# Minibinder design against a sulfotransferase family protein

The target is a sulfotransferase family protein from Alphaproteobacteria.

Target sequence: MACIIITGAARGGTSLVAGICDAVGIPMGKGGPRFENPYLQWAVLADRWDVVAELVKIIDAQEPLWGWKLPALHKNLHRVSGLLINPRYVFVLKDPVTVARRRADPGDAPHFARMIKRSALTQQAMADFALQTQSPTLFVSYDETMRNMEAGISTIARYCDLDQVDAKLIATKLLNSHRDYINGVKYPRLLSTLDKRLSRICNDAGVFAPLPKSDV

Starting binder: MKDKDGKTLQEQLYDVLMEFAALNGYPVDSDITTEFFETEDEDFTPEERKLRKKGMKLFHKIYPGAK

Folding the sequences together gives this model.
Amino acid sequence: MACIIITGAARGGTSLVAGICDAVGIPMGKGGPRFENPYLQWAVLADRWDVVAELVKIIDAQEPLWGWKLPALHKNLHRVSGLLINPRYVFVLKDPVTVARRRADPGDAPHFARMIKRSALTQQAMADFALQTQSPTLFVSYDETMRNMEAGISTIARYCDLDQVDAKLIATKLLNSHRDYINGVKYPRLLSTLDKRLSRICNDAGVFAPLPKSDV
Amino acid sequence: MKDKDGKTLQEQLYDVLMEFAALNGYPVDSDITTEFFETEDEDFTPEERKLRKKGMKLFHKIYPGAK
């Protein structure tokens, strides 16, 4: 049993890497193409690490390989590392100027510089953790992956010990953002049963995931 | 606990996240949710700060011990 942990700055490219993991066959959680586990996300946000531990234990027991994408984990890596039997980390990096521009006007130099600094602190925290952990770590450039999607997919697949991957086909589907490729991947029924168990644990603990009204 | 439209606190919080996501041209996902909670007030626009204030009030009613 292994968990692929995908984290990085918010809007820092983690969804691309999570999408690659999903496309190569790694269970990324309930909710289809969003590549998220809302139960884990909201337990973390609620600061309920007793609930996080219970959720992780159940998923680890049922899935030989699974993924957990959550940008907020970059601030909680120490806590996460103690909960997993076989964590494997993927730290996603994106051009800090591109990230900063999404929130700060380049003409507002102090604000822009603060956003650059926050990106650097996030990268430092992930690098510091990588220097201290005995678990495998992989640093992935969002920008390099977008320039050569096939190579990025192959690197991630190899890191996850998956060698039967058609990186060219997957790259074409992901670059086109075509839901037909993602909807063509069958999710195991075990994931549906797992969703009910996770939901019950959260509800019993008073940790509620806000739900969309309907996303049929 | 529900508001006058029959929405629970959790549903009201999700509506705030939907509005924040729309302002940012982004879907509601773990990235936008993380950004909503982790961005410092000084780094928000006035519109975003108003939503953040409303959302954090709802959030702390749901989870009074959380940050």

Every structure and every effect on binding described here comes from computation, not experiment.

## Round 1

Problem: How does Y14F/P27S, in the binder's first helix and the following loop, compare with the start?

Solution: It ranks lower, so the start remains the running best. F14 keeps tyrosine's contacts with target P210, L211 and P212, while S27 loses proline's faint touch on target R34. Binder D31 also loses its salt bridge to target K69. Neither substitution can be blamed separately.

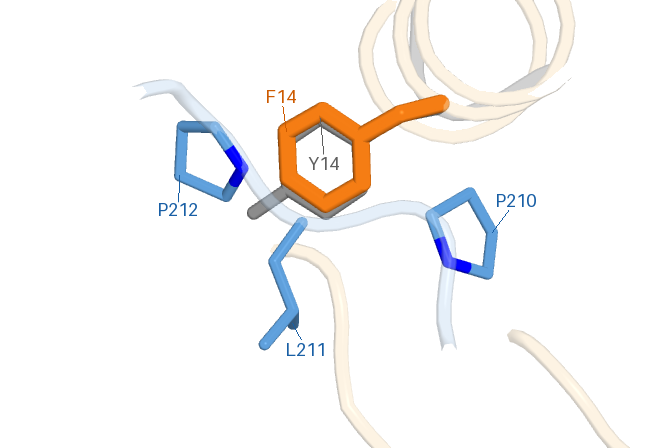
Y14F beside target P210, L211 and P212, with the old side chain gray, the new one orange and target residues blue. The close-ups each come from a single predicted structure, whose polar contacts are dashed; a bond that most other predictions lack is treated as absent in the text.

## Round 2

Problem: What does T33I/I62L, in binder helices 2 and 3, do?

Solution: Predicted affinity is higher, and this becomes the running best. Like threonine, I33 rests against target W42, but its wholly nonpolar side chain may suit the indole ring better. Position 62 only grazes the target either way, and binder L13 gains contact with target P210. The credit belongs to the pair.

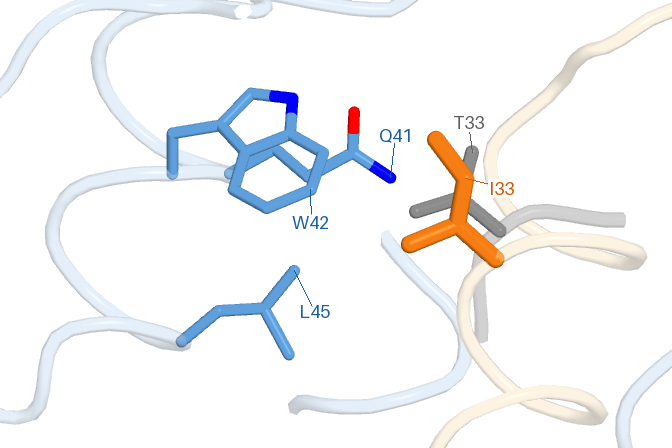
T33I with target Q41, W42 and L45.

## Round 3

Problem: How does shortening an acid in binder helix 3, E48D, fare?

Solution: The design ranks lower. E48 forms a salt bridge with target R103, whereas D48 makes no lasting contact. Aspartate keeps the charge but, one carbon shorter, probably cannot reach.

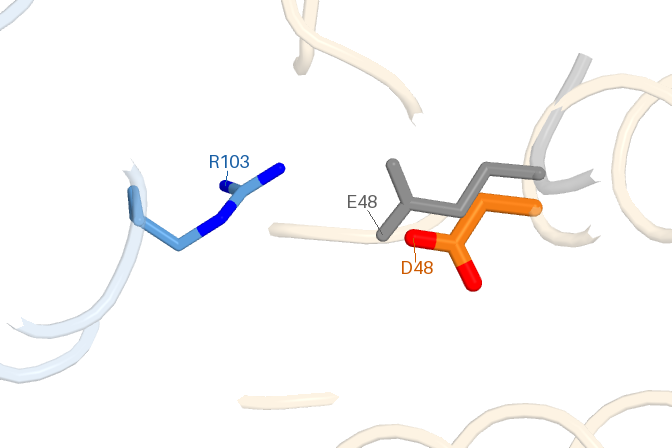
E48D with target R103.

## Round 4

Problem: What follows from E42M, in the loop after binder helix 2?

Solution: It ranks higher and is carried forward. E42 forms salt bridges with target R114 and R118; M42 simply lies against R114. Methionine may suit the arginine's hydrocarbon stem, but the lost bridges leave the gain largely unexplained.

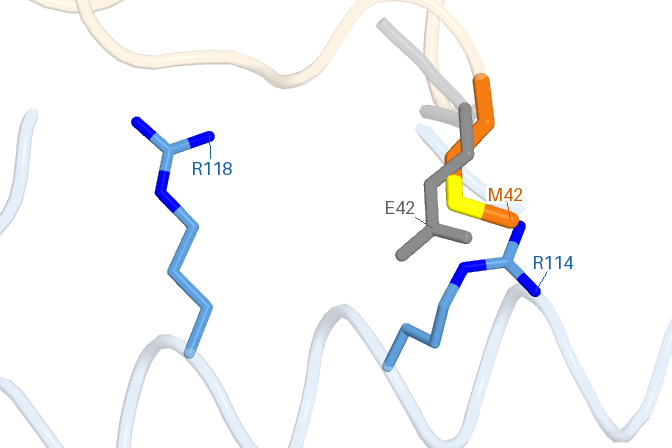
E42M with target R114 and R118.

## Round 5

Problem: Does P27E, in the binder's first connecting loop, alter the ranking?

Solution: Predicted affinity is lower. Proline brushes target R34, and glutamate finds no stable partner despite its complementary charge. Both replacements tried here remove proline's ring, which may help shape the loop.

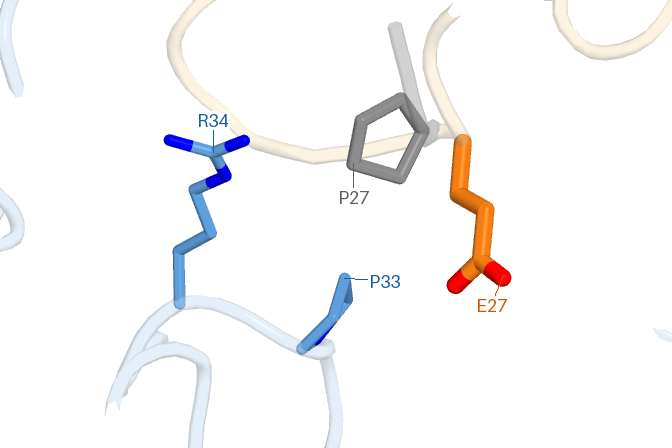
P27E with target P33 and R34.

## Round 6

Problem: Where does Y14M/F59W, in binder helices 1 and 3, rank?

Solution: It ranks lower than the running best. M14 retains target P210 but gives up L211 and P212. W59 adds target A46 to phenylalanine's contacts with W42 and L45, while binder Y63 loses W42. Lost coverage or crowding could be responsible.

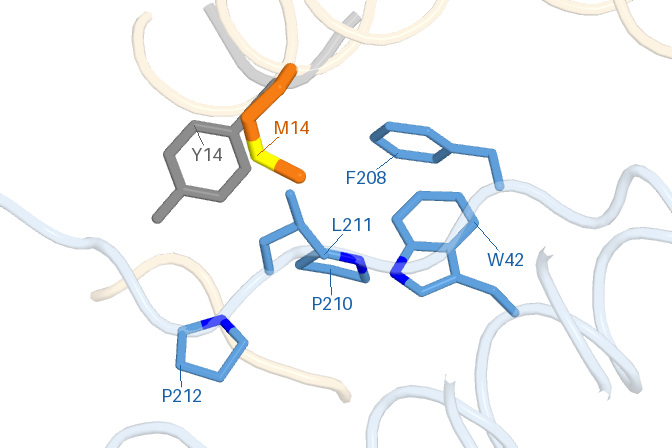
Y14M with target W42, F208, P210, L211 and P212.

## Round 7

Problem: What is the effect of E38D in binder helix 2?

Solution: Predicted affinity is far lower. E38 forms salt bridges with target K75 and R118. D38 keeps the first but meets R118 through a backbone hydrogen bond instead, and binder D31 loses its hydrogen bond to target S15. Glutamate's extra reach seems to matter.

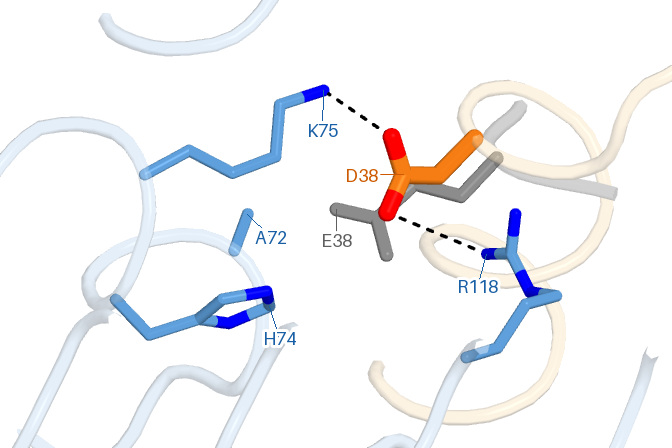
E38D with target A72, H74, K75 and R118.

## Round 8

Problem: How does D29E, lengthening an acid just before binder helix 2, perform?

Solution: It ranks far lower. D29 forms a salt bridge with target R34 and a hydrogen bond with Y181. E29 loses both, though it still touches R34 and remains near the like-charged target E36. The site apparently needs a precisely placed carboxylate.

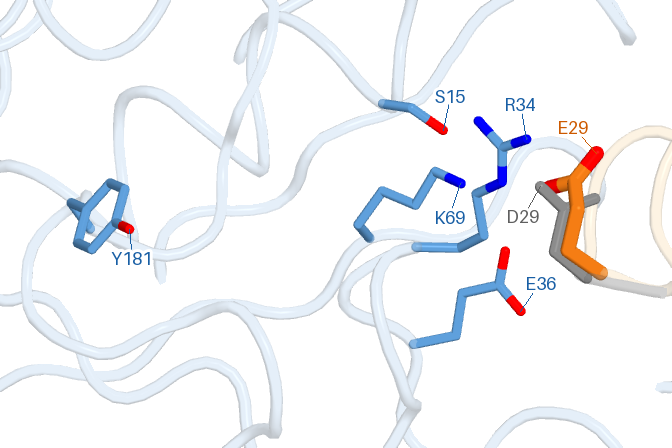
D29E with target S15, R34, E36, K69 and Y181.

## Round 9

Problem: What happens with S30K/D43N, in binder helix 2 and the following loop?

Solution: The pair ranks far lower, and its placement on the target is too uncertain to read new contacts. S30 normally hydrogen-bonds to target E36 and K69, where lysine could be too bulky or be repelled by K69. D43 hydrogen-bonds to target H111 and forms a salt bridge with R114, which neutral asparagine cannot do. Either substitution could be responsible.

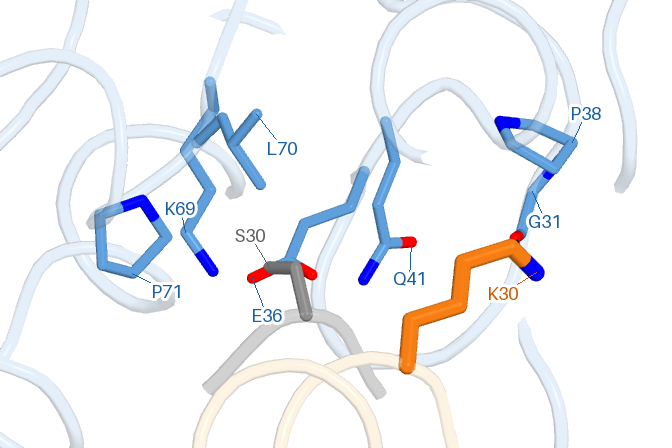
S30K with target residues including E36, K69 and P71.

## Round 10

Problem: How does Y14A/K67R, in binder helix 1 and at the C-terminus, compare?

Solution: Predicted affinity is lower. A14 touches only P210 of the target's P210–P212 stretch, while either side chain at 67 just skims target D47. Losing the ring is the likelier cause, though position 14 is never changed alone.

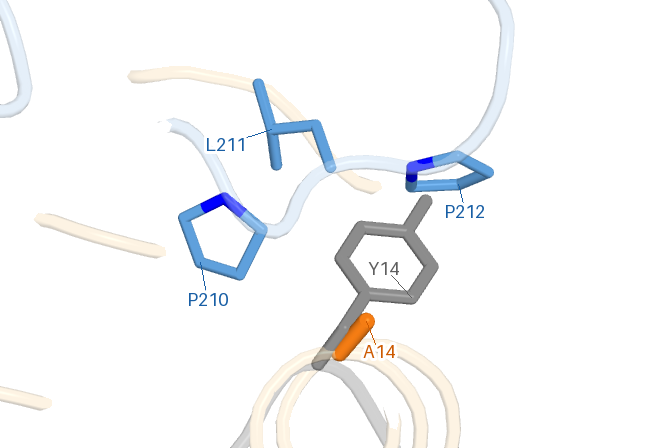
Y14A with target P210, L211 and P212.

## Round 11

Problem: What does D31I, early in binder helix 2, do?

Solution: The design ranks far lower. D31 hydrogen-bonds to target S15 and the R11 backbone and forms a salt bridge with K69. Isoleucine can do none of this and lies against target R34 instead. That network evidently outweighs any repulsion from nearby target E36.

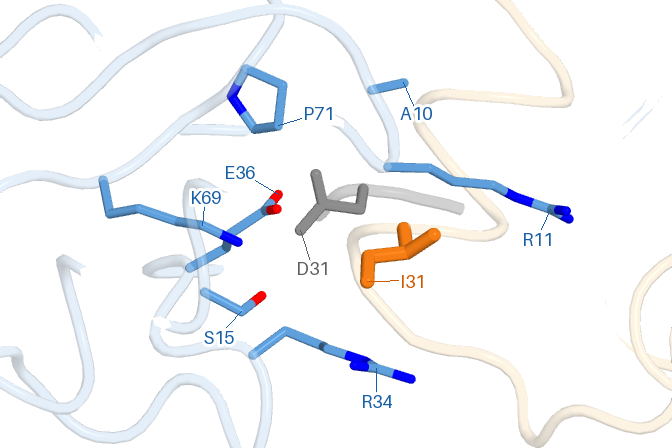
D31I with target residues including R11, S15, R34, E36 and K69.

## Round 12

Problem: How does F20Q/A66E, in binder helix 1 and the tail, fare?

Solution: Predicted affinity is far lower. Position 20 hardly meets target R103 in either form, and E66 loses alanine's contact with target A46. Binder D31 also loses its links to target S15 and K69. Removing phenylalanine might disturb the binder's fold, but the two effects cannot be separated.

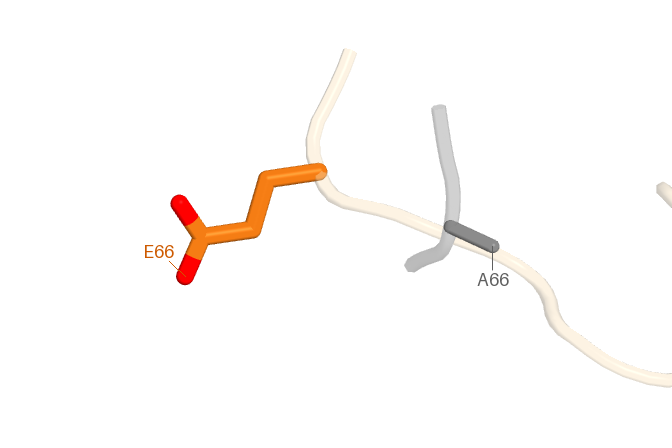
A66E, with the old binder laid onto the new pose and no target residue near enough to draw.

## Round 13

Problem: What comes of R52K/Y63F, in binder helix 3 and the tail?

Solution: The pair ranks higher and becomes the running best. Position 52 has no persistent target contact before or after. F63 keeps target W42, A46 and V207 but loses tyrosine's hydrogen bond to the F208 backbone. This nonpolar patch may prefer a plain ring.

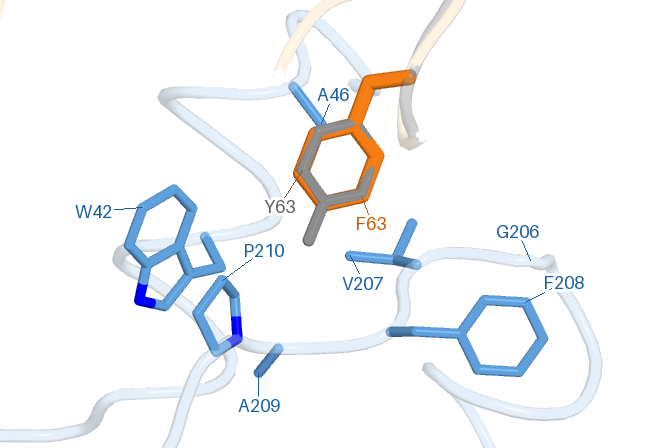
Y63F with target residues including W42, A46, V207 and F208.

## Round 14

Problem: How does L13W, enlarging a side chain in binder helix 1, rank?

Solution: It ranks far lower. Leucine touches both target W42 and P210, tryptophan only W42. Binder Q10, Y14 and L17 also lose contacts, suggesting that the bulky ring displaces the helix.

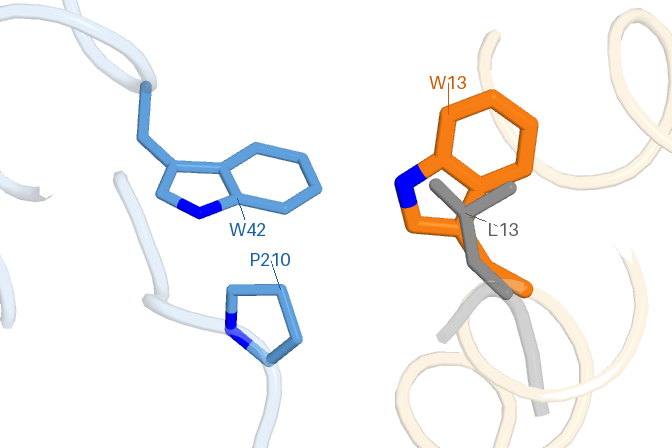
L13W with target W42 and P210.

## Round 15

Problem: What about L13F/E40A, in binder helix 1 and the loop after helix 2?

Solution: Predicted affinity is far lower. F13 keeps target W42 and P210, while A40 loses a marginal contact with target R118. Elsewhere, binder F59 loses target L45 and binder D31 loses target K69. Crowding at 13 would fit round 14, but E40A may contribute.

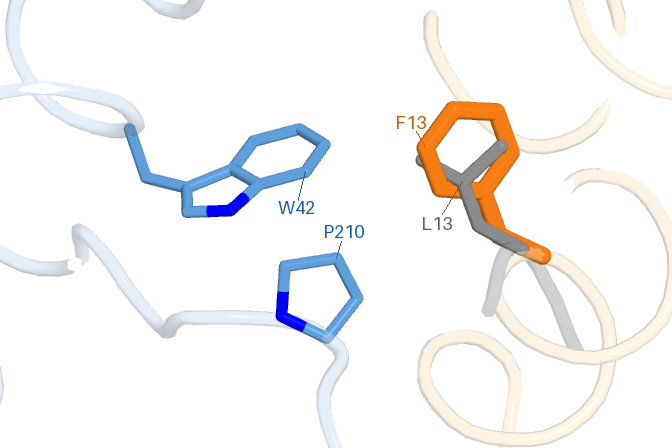
L13F with target W42 and P210.

## Round 16

Problem: How does the uncharged substitution D29M, before binder helix 2, perform?

Solution: It ranks far lower. In the running best, D29 lies against target P33 and Y181 and hydrogen-bonds to the latter. M29 only grazes target E36 and Q41. Together with D29E, this suggests that a short polar side chain matters more than relieving repulsion.

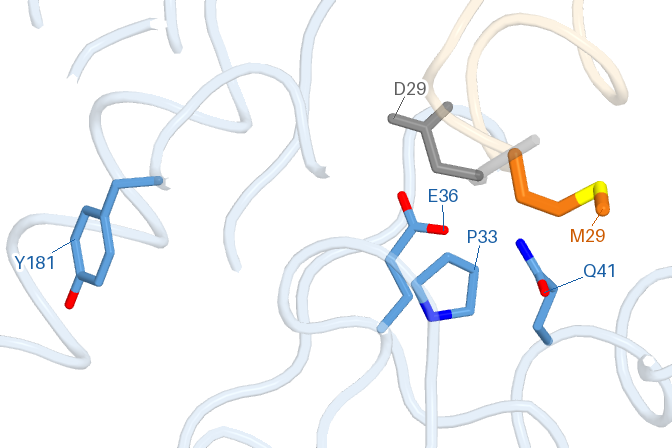
D29M with target P33, E36, Q41 and Y181.

## Round 17

Problem: What does F63Y, restoring the hydroxyl in the binder's tail, do?

Solution: Predicted affinity is lower. The hydrogen bond to the target F208 backbone returns, but binder L62 loses contact with F208. The bond may not repay the cost of stripping water from the hydroxyl. This isolated reversal supports crediting Y63F in round 13.

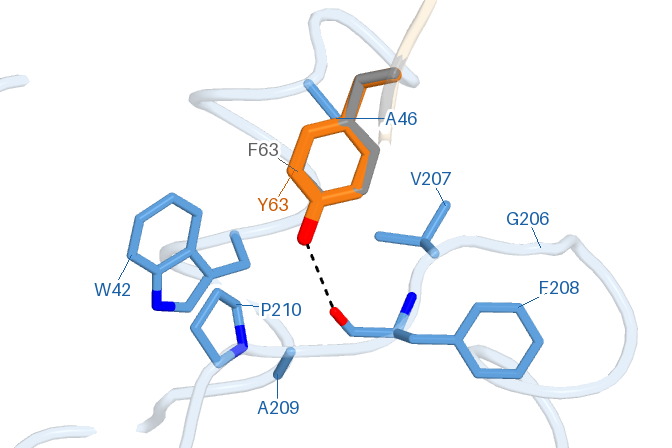
F63Y with target residues including W42, A46, V207 and F208.

## Round 18

Problem: What is the result of E35G in binder helix 2?

Solution: It ranks far lower. E35 forms salt bridges with target R11 and R103, whereas glycine merely brushes target A10. Losing both bridges probably explains the drop, and glycine may also loosen the helix.

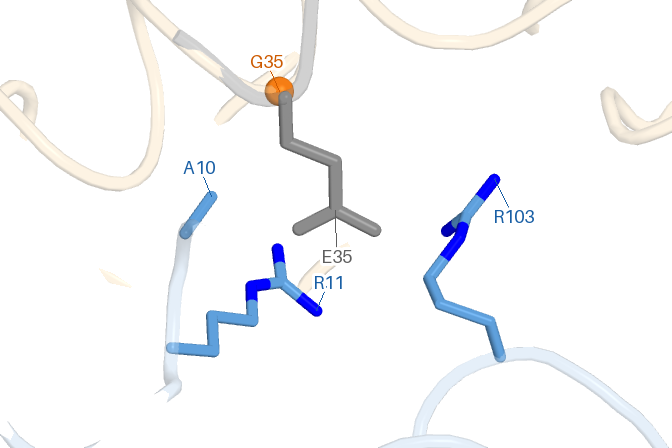
E35G with target A10, R11 and R103.

## What the target wants

The best design comes from round 13 and carries T33I/E42M/R52K/I62L/Y63F. It ranks far higher than the start, with a confidently predicted interface.

Final binder: MKDKDGKTLQEQLYDVLMEFAALNGYPVDSDIITEFFETEDMDFTPEERKLKKKGMKLFHKLFPGAK

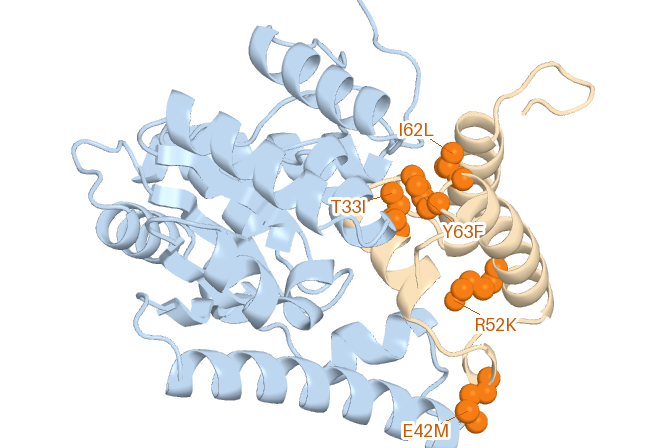
The final complex, with the target pale blue, the binder pale orange and side chains that differ from the start as orange spheres.

The predictions favor acids of the right length facing the target's polar and basic residues. Binder D29 and D31 supply short carboxylates near target Y181, S15 and K69, while binder E35, E38 and E48 reach target R11, K75 and R103. Binder S30 and D43 add hydrogen bonds, though they are only tested together.

They also favor close-fitting nonpolar side chains around target W42, at binder L13, I33, F59 and F63, with binder Y14 covering target P210–P212. Proline is preferred at binder position 27, and methionine over glutamate at 42.

The changes to avoid are resizing or removing the acids at 29, 31, 35, 38 and 48, putting bulky rings at 13, and restoring the hydroxyl at 63. As positions 42 and 63 show, an extra salt bridge or hydrogen bond does not guarantee higher predicted affinity.